User: How does this starting nanobody sit on its target, a cystatin domain-containing protein from Fagaceae?

Target: MKAQKYCYYLFLLTLLILPIYATDFGGKPGVRGKHGWKPIKNIKDPYVKGIADFALFESNKRLHFNLLFEGVLRGQTRSSNGTYFRLVVAAKNGAHIRNYRTVVFEQPWADLRKLVYLIAFKKH

Nanobody: QVQLVESGGALVQPGGSLRLSCAASGFTFSSSDMRWYRQAPGKEREWVAYIRYNGDDKSYEDSVKGRFTISRDDARNTVYLQMNSLKPEDTAVYYCAKKEWVGGGKSYNSWGQGTQVTVSS

Co-folded model of the target and the binder:
Amino acid sequence: MKAQKYCYYLFLLTLLILPIYATDFGGKPGVRGKHGWKPIKNIKDPYVKGIADFALFESNKRLHFNLLFEGVLRGQTRSSNGTYFRLVVAAKNGAHIRNYRTVVFEQPWADLRKLVYLIAFKKH
Amino acid sequence: QVQLVESGGALVQPGGSLRLSCAASGFTFSSSDMRWYRQAPGKEREWVAYIRYNGDDKSYEDSVKGRFTISRDDARNTVYLQMNSLKPEDTAVYYCAKKEWVGGGKSYNSWGQGTQVTVSS
Repeated sequence: MKAQKYCYYLFLLTLLILPIYATDFGGKPGVRGKHGWKPIKNIKDPYVKGIADFALFESNKRLHFNLLFEGVLRGQTRSSNGTYFRLVVAAKNGAHIRNYRTVVFEQPWADLRKLVYLIAFKKH
Repeated sequence: QVQLVESGGALVQPGGSLRLSCAASGFTFSSSDMRWYRQAPGKEREWVAYIRYNGDDKSYEDSVKGRFTISRDDARNTVYLQMNSLKPEDTAVYYCAKKEWVGGGKSYNSWGQGTQVTVSS
């Protein structure tokens, strides 16, 4: 089970190419990077919470985590054959609240919602 | 209870235009993605158009691109489909739909009753 968690994270990270990985992600609303990442205006929208809930549900199921939603701190969307949601999500992990970076992909014509990754956010 | 009521379907000549409306109730419309589907006689229901909850993204099936426009009015809880340059192949019952997410990436649609569009000379 723990080896499967590492394979899953390593597999997702190796498949994630630079356009969707957020290495310098942390800007304020209204800051837009090249190639189409757009800040989410209403980070408190129930739809955005639904994306975050899905990301935590999939992570808990696949990786045997027990993360509990606390909030969405910020996020962006990108249109590319569907929509990528890139979020910073606060979640309780045991006694501690940590921040997680996550990307969820949706493709409307395929009725698809898929977790691309969820990783613990570094404090830097 | 989710309710979706389509209206505006009619008989029109080829090259004509129609605007369909879908009045929504029983959910937070401004936080919901909305879709149009259509079903021609003897065919499966097919996706036509999509609009994000915040109106930022729209997508269309290839055969209607440039002719159809989806829009939303959150103050009136209504989604629209403006159909221009109509063709006989656009003849169908048109449905609006709301996606219902049930976890694990699985979903189903809540449907309206549909409105008939007929394009005939």

Expert: In CDR1, S31 and D33 hydrogen-bond to target D45 and Y47, respectively. In CDR2, Y53 lies against both those target residues, while R52 and D57 reach the strands around target T83. Y50 and framework W47 cover target loop residues P108 and W109. Salt bridges join D56 to target K38 and K99 to target D111.

All structures and binding outcomes here are computed predictions, not measurements. Numbering is sequential, not an antibody scheme, and residues are the nanobody's unless marked as target. Each design is compared with the best so far, the reference.

User: What does D57Q/K99Y/W101Y/S107R do?

Expert: D57 hydrogen-bonds to target S79 and T83, K99 pairs with target D111, which S107 grazes, and W101 rests on target R113. Predicted affinity is far lower, with no reliable pose. Losing the salt bridge may matter, but no mutation is isolated.

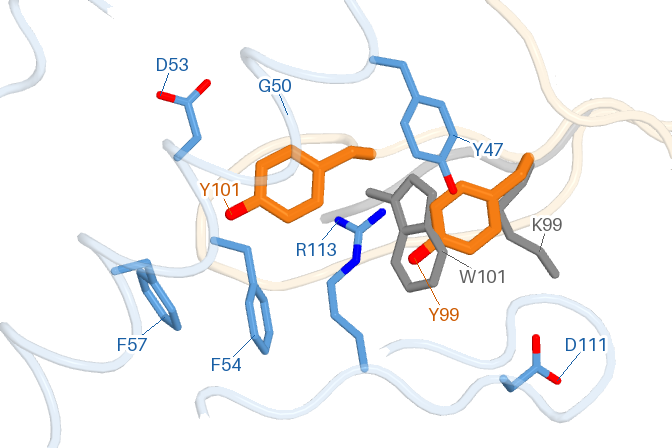
W101Y and K99Y, old side chains gray and new ones orange, with target residues including Y47, D111 and R113 in blue. Only one of the repeated predictions is pictured each time, with dashes for its possible hydrogen bonds; the text goes by what most predictions agree on, which may be fewer bonds.

User: And V102L?

Expert: V102, in CDR3, has no lasting target contact. Predicted affinity is about the same. Leucine finds no partner either, which probably explains it, though S31 stops touching target P46.

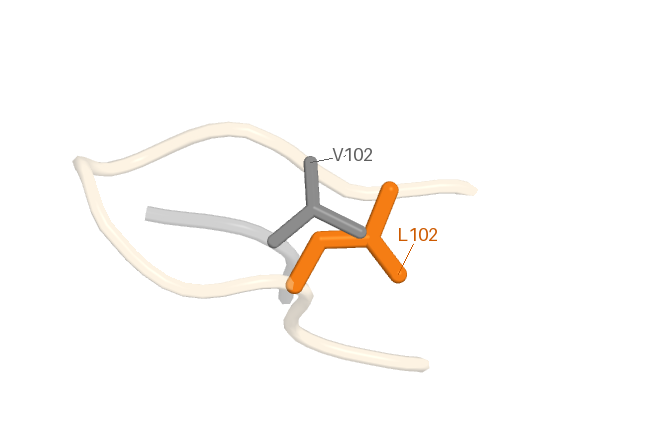
V102L, with no target residue close enough to draw.

User: What about R52K/D57E/S107T?

Expert: R52 hydrogen-bonds to target Y47 and T83, leans on target F85 and pairs with target E106. D57 bonds to target S79 and T83, and S107 skims target D111. The design scores far below the reference and has no dependable pose. Charges are preserved, so side-chain shape and reach may matter.

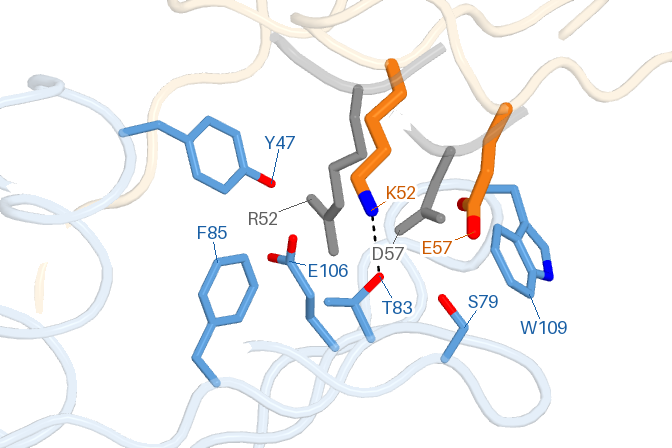
R52K and D57E near target Y47, S79, T83, F85 and E106.

User: What does S107R do alone?

Expert: S107, in CDR3, only brushes target D111. The mutation is predicted to weaken binding. Arginine lies against that aspartate without forming a salt bridge, while D57 loses its hydrogen bond to target S79, a loss that may outweigh the gain.

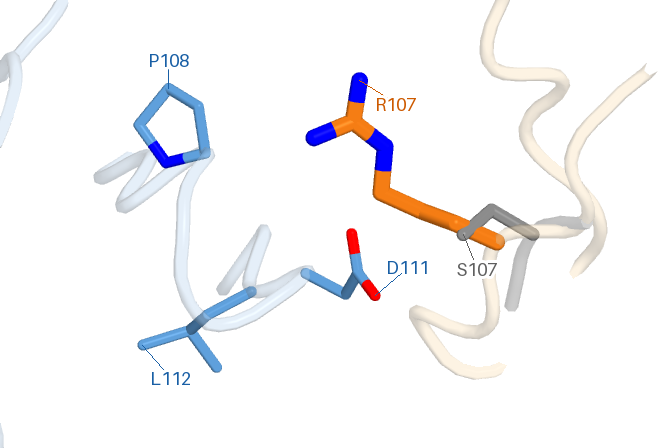
S107R beside target P108, D111 and L112.

User: How does D33H/G104Y/S107T fare?

Expert: D33 bonds to target Y47 near the like-charged target E106. G104 grazes target F54, F57 and E58, and S107 grazes target D111. The combination is predicted to impair binding severely. With no trustworthy pose, the contacts cannot show why.

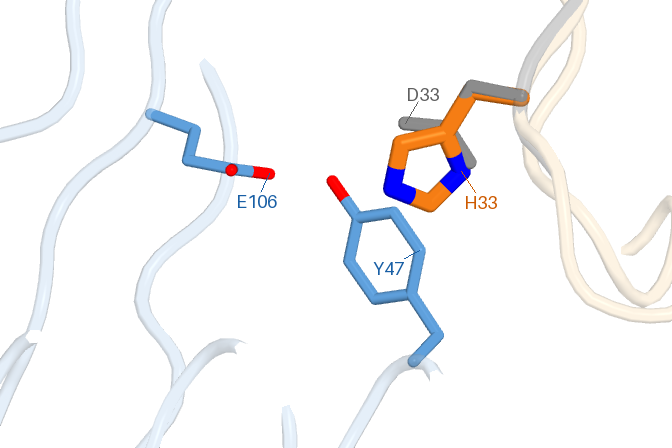
D33H, overlaid on the reference pose, with target Y47 and E106.

User: And Y50I/D56N/G104D/S107Y?

Expert: Y50 rests on target P108 and D56 pairs with target K38, while G104 and S107 make only glancing contacts. This scores below the reference. In a shifted pose, I50 still meets target P108 and Y107 hydrogen-bonds to target D111, but N56 loses the salt bridge and D104 sits against the acidic target E58. Both charge changes plausibly hurt, as may lost R52 and D57 contacts with the target strands.

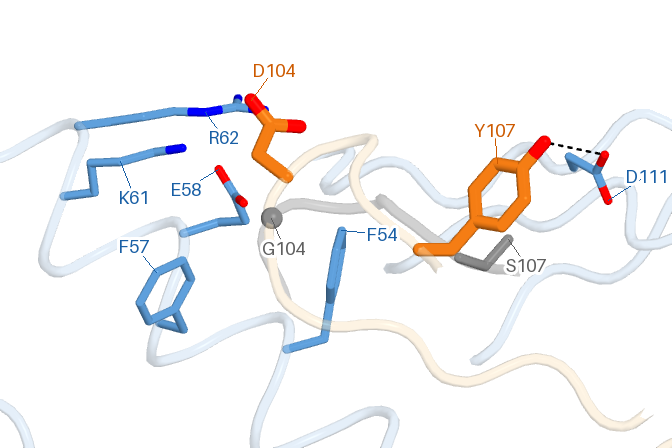
G104D and S107Y with target F54, F57, E58 and D111.

User: What happens with T28I/Y50W/G103R?

Expert: T28 has no stable contact, Y50 lies on target P108, and G103 brushes target F57. Predicted affinity is higher, and this becomes the reference. W50 keeps the proline contact, R103 settles against target F57, and I28 grazes target P46. R52 gains a hydrogen bond to target S79 but gives up its links to target Y47, F85 and E106. Larger side chains may bury more surface, though the credit cannot be divided.

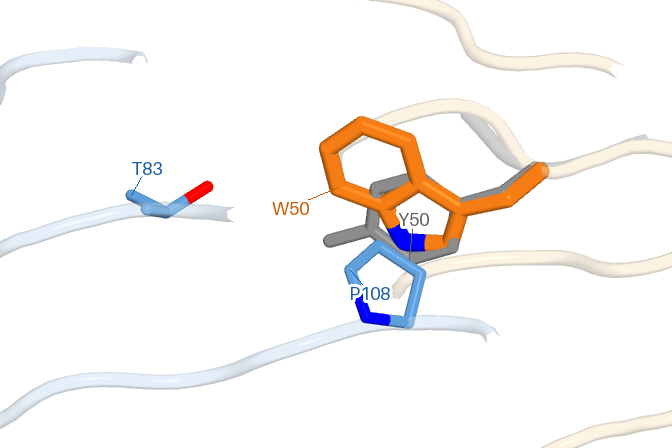
Y50W with target T83 and P108.

User: What about R52Q/D57Q/S107R/Y108S?

Expert: R52 now hydrogen-bonds to target S79 and T83, and D57 to target S79. S107 skims target D111, and Y108 has no steady partner. The set is predicted to strengthen binding and is carried forward.

The pose shifts: Q52 bonds to target T83, Q57 to target S79 and T83, and R107 to the backbone of target D111, while S108 stays free. W50 and S59 gain contact with target W109, and D33 loses its bond to target Y47. Neutral amides may suit the target's hydroxyl groups. Since S107R alone is predicted to harm the starting design, its effect may depend on its neighbors.

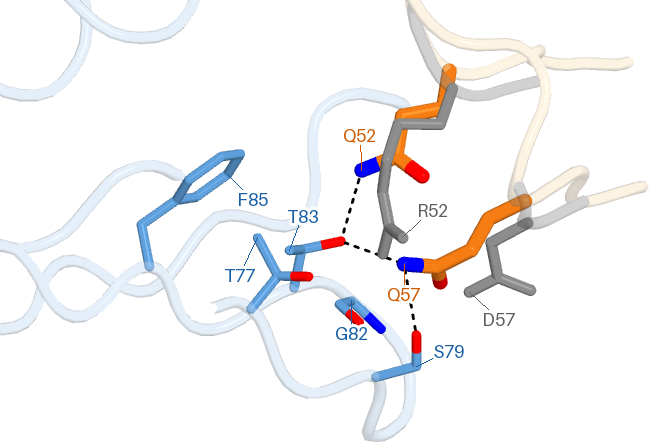
R52Q and D57Q facing target S79, G82, T83 and F85.

User: What does the reversion W50Y do?

Expert: W50 covers target P108 and W109. Reverting is predicted to be harmful. Tyrosine touches both too, and D33 and R103 regain contacts with target Y47 and F57, respectively. Tryptophan's broader ring probably fits this nonpolar patch better, and it stays.

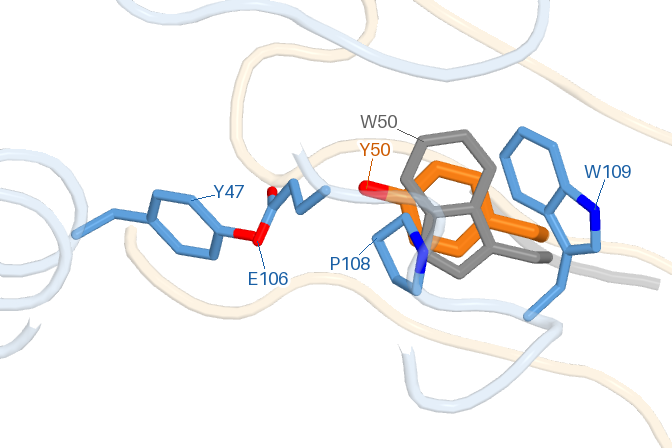
W50Y among target Y47, E106, P108 and W109.

User: And V102L on this reference?

Expert: V102 still lacks a regular partner. The mutation is predicted to be harmless but is not kept. Leucine has no partner either. W101 gains contact with target D111 and L112, and R107 forms a salt bridge with target D111, without evident benefit.

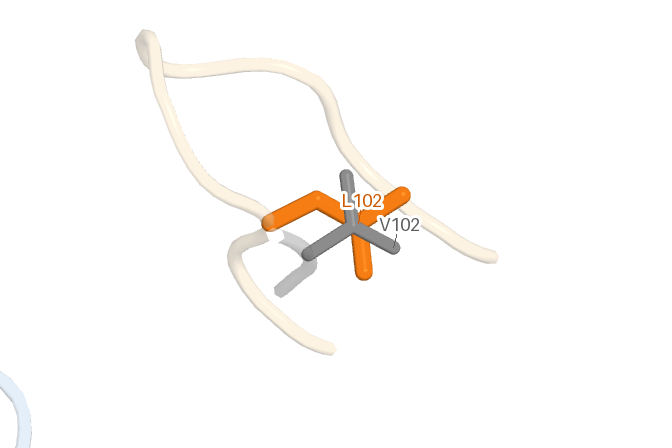
V102L, with no target residue within drawing distance.

User: How about S31Y/D33N/D56P/G105K?

Expert: S31 contacts target D45 and P46, and D56 pairs with target K38. D33 lightly touches target Y47 and P108, as G105 does target F57. Predicted affinity is much lower, and no convincing pose emerges. Tyrosine might crowd the interface, and proline removes a charge while constraining CDR2, but the causes cannot be separated.

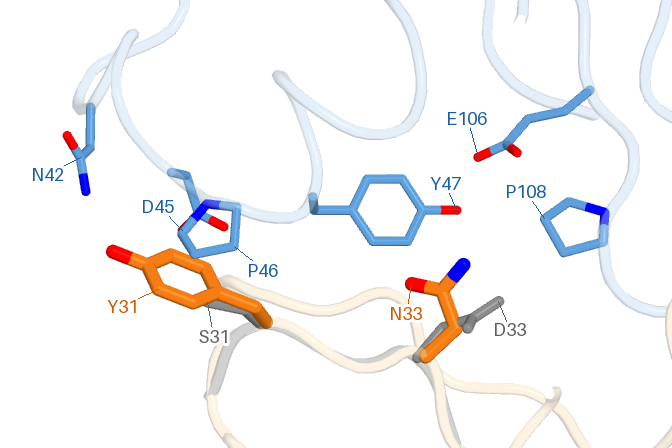
S31Y and D33N, overlaid on the reference pose, near target D45, P46, Y47 and P108.

User: What does D33K do?

Expert: D33 makes only faint contact with target Y47 and P108. Lysine is predicted to weaken binding greatly, leaving no reliable pose. Those contacts don't explain it. Perhaps the negative charge supports the nanobody's own binding surface, which would also fit the designs containing D33H and D33N.

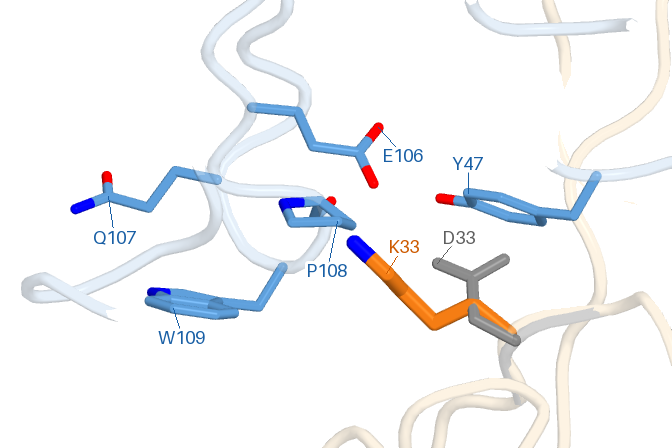
D33K, overlaid on the reference pose, near target Y47, E106 and P108.

User: And S30R/D56N/S59I/G105H?

Expert: S30 grazes target D45, D56 pairs with target K38, S59 meets target W109, and G105 brushes target F57. The design scores far below the reference. I59 keeps its contact and H105 lies against target F54, F57 and E58, but R30 and N56 hold nothing. The missing salt bridge is a plausible cause, though D56N never appears alone.

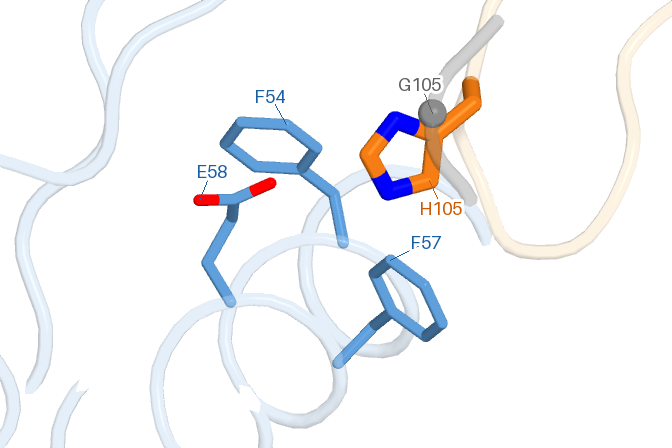
G105H with target F54, F57 and E58.

User: What about N109T?

Expert: N109, in CDR3, has no persistent target contact. The mutation is predicted to improve binding and joins the reference. Threonine has no such contact either, but R107 gains a salt bridge to target D111. The effect may be indirect, through loop shape; that bridge also appears with V102L, so it is not a full explanation.

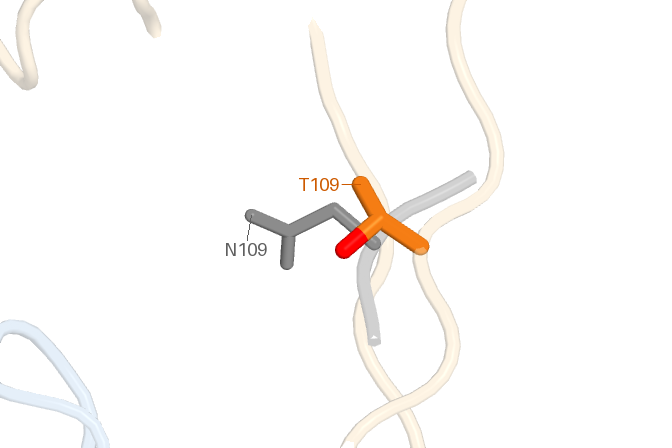
N109T, with no target residue near enough to show.

User: How does S30M fare?

Expert: S30, in CDR1, just reaches target D45. Predicted affinity is essentially unchanged, so serine stays. Methionine makes the same marginal contact, suggesting a peripheral position.

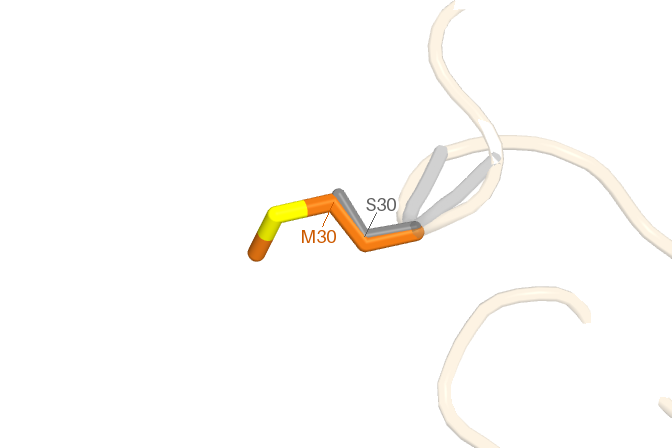
S30M, with no target residue in drawing range.

User: And Y53M?

Expert: Y53 lies against target D45 and Y47. Predicted affinity is far lower, with no dependable pose. Flexible methionine probably cannot replace the flat aromatic ring at the start of this target helix.

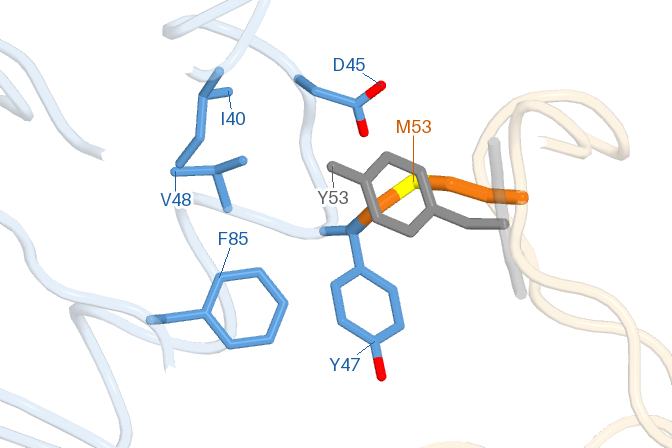
Y53M amid target I40, D45, Y47, V48 and F85.

User: What does R103K do?

Expert: R103 by now only grazes target F57. The design scores about level with the reference, which stays. Lysine makes no lasting contact, so that touch likely contributes little.

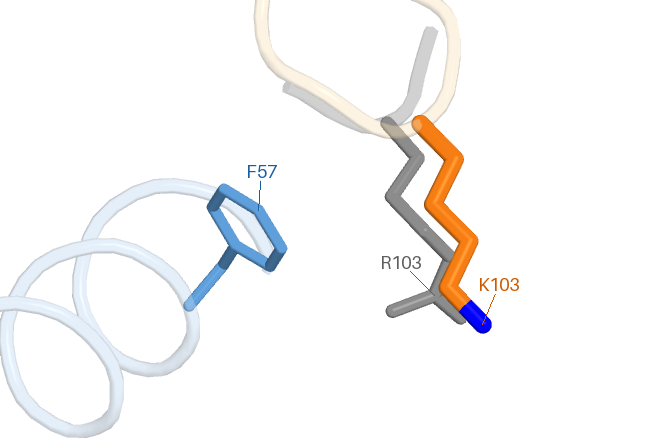
R103K with target F57.

User: Which design is best overall?

Expert: The one carrying T28I/Y50W/R52Q/D57Q/G103R/S107R/Y108S/N109T. Its predicted affinity is far higher than the starting design's, and its interface is modeled with confidence.

Sequence: QVQLVESGGALVQPGGSLRLSCAASGFIFSSSDMRWYRQAPGKEREWVAWIQYNGDQKSYEDSVKGRFTISRDDARNTVYLQMNSLKPEDTAVYYCAKKEWVRGGKRSTSWGQGTQVTVSS

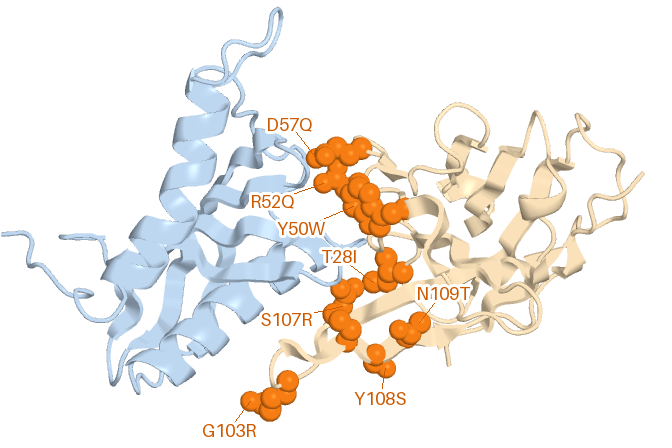
The final complex, target pale blue and nanobody pale orange, with mutated side chains as orange spheres.

User: What does this target want from a binder?

Expert: The predictions favor aromatic rings at two patches: Y53 against target D45 and Y47, and W50, alongside W47, over target P108 and W109. Single mutations support both Y53 and W50.

The favored polar contacts rest on modeled structures and grouped mutations. They are a small hydrogen-bonding S31 at target D45, glutamines at 52 and 57 by target S79 and T83, acidic D56 opposite target K38, and basic K99 and R107 around target D111, with W101 covering target D111 through R113. T109 seems to help indirectly.

The predictions argue against lysine at 33, methionine at 53 and adding R107 alone to the starting design. Every design that replaces D33 or D56 scores lower, while the substitutions made singly at 30, 102 and 103 offer no predicted gain.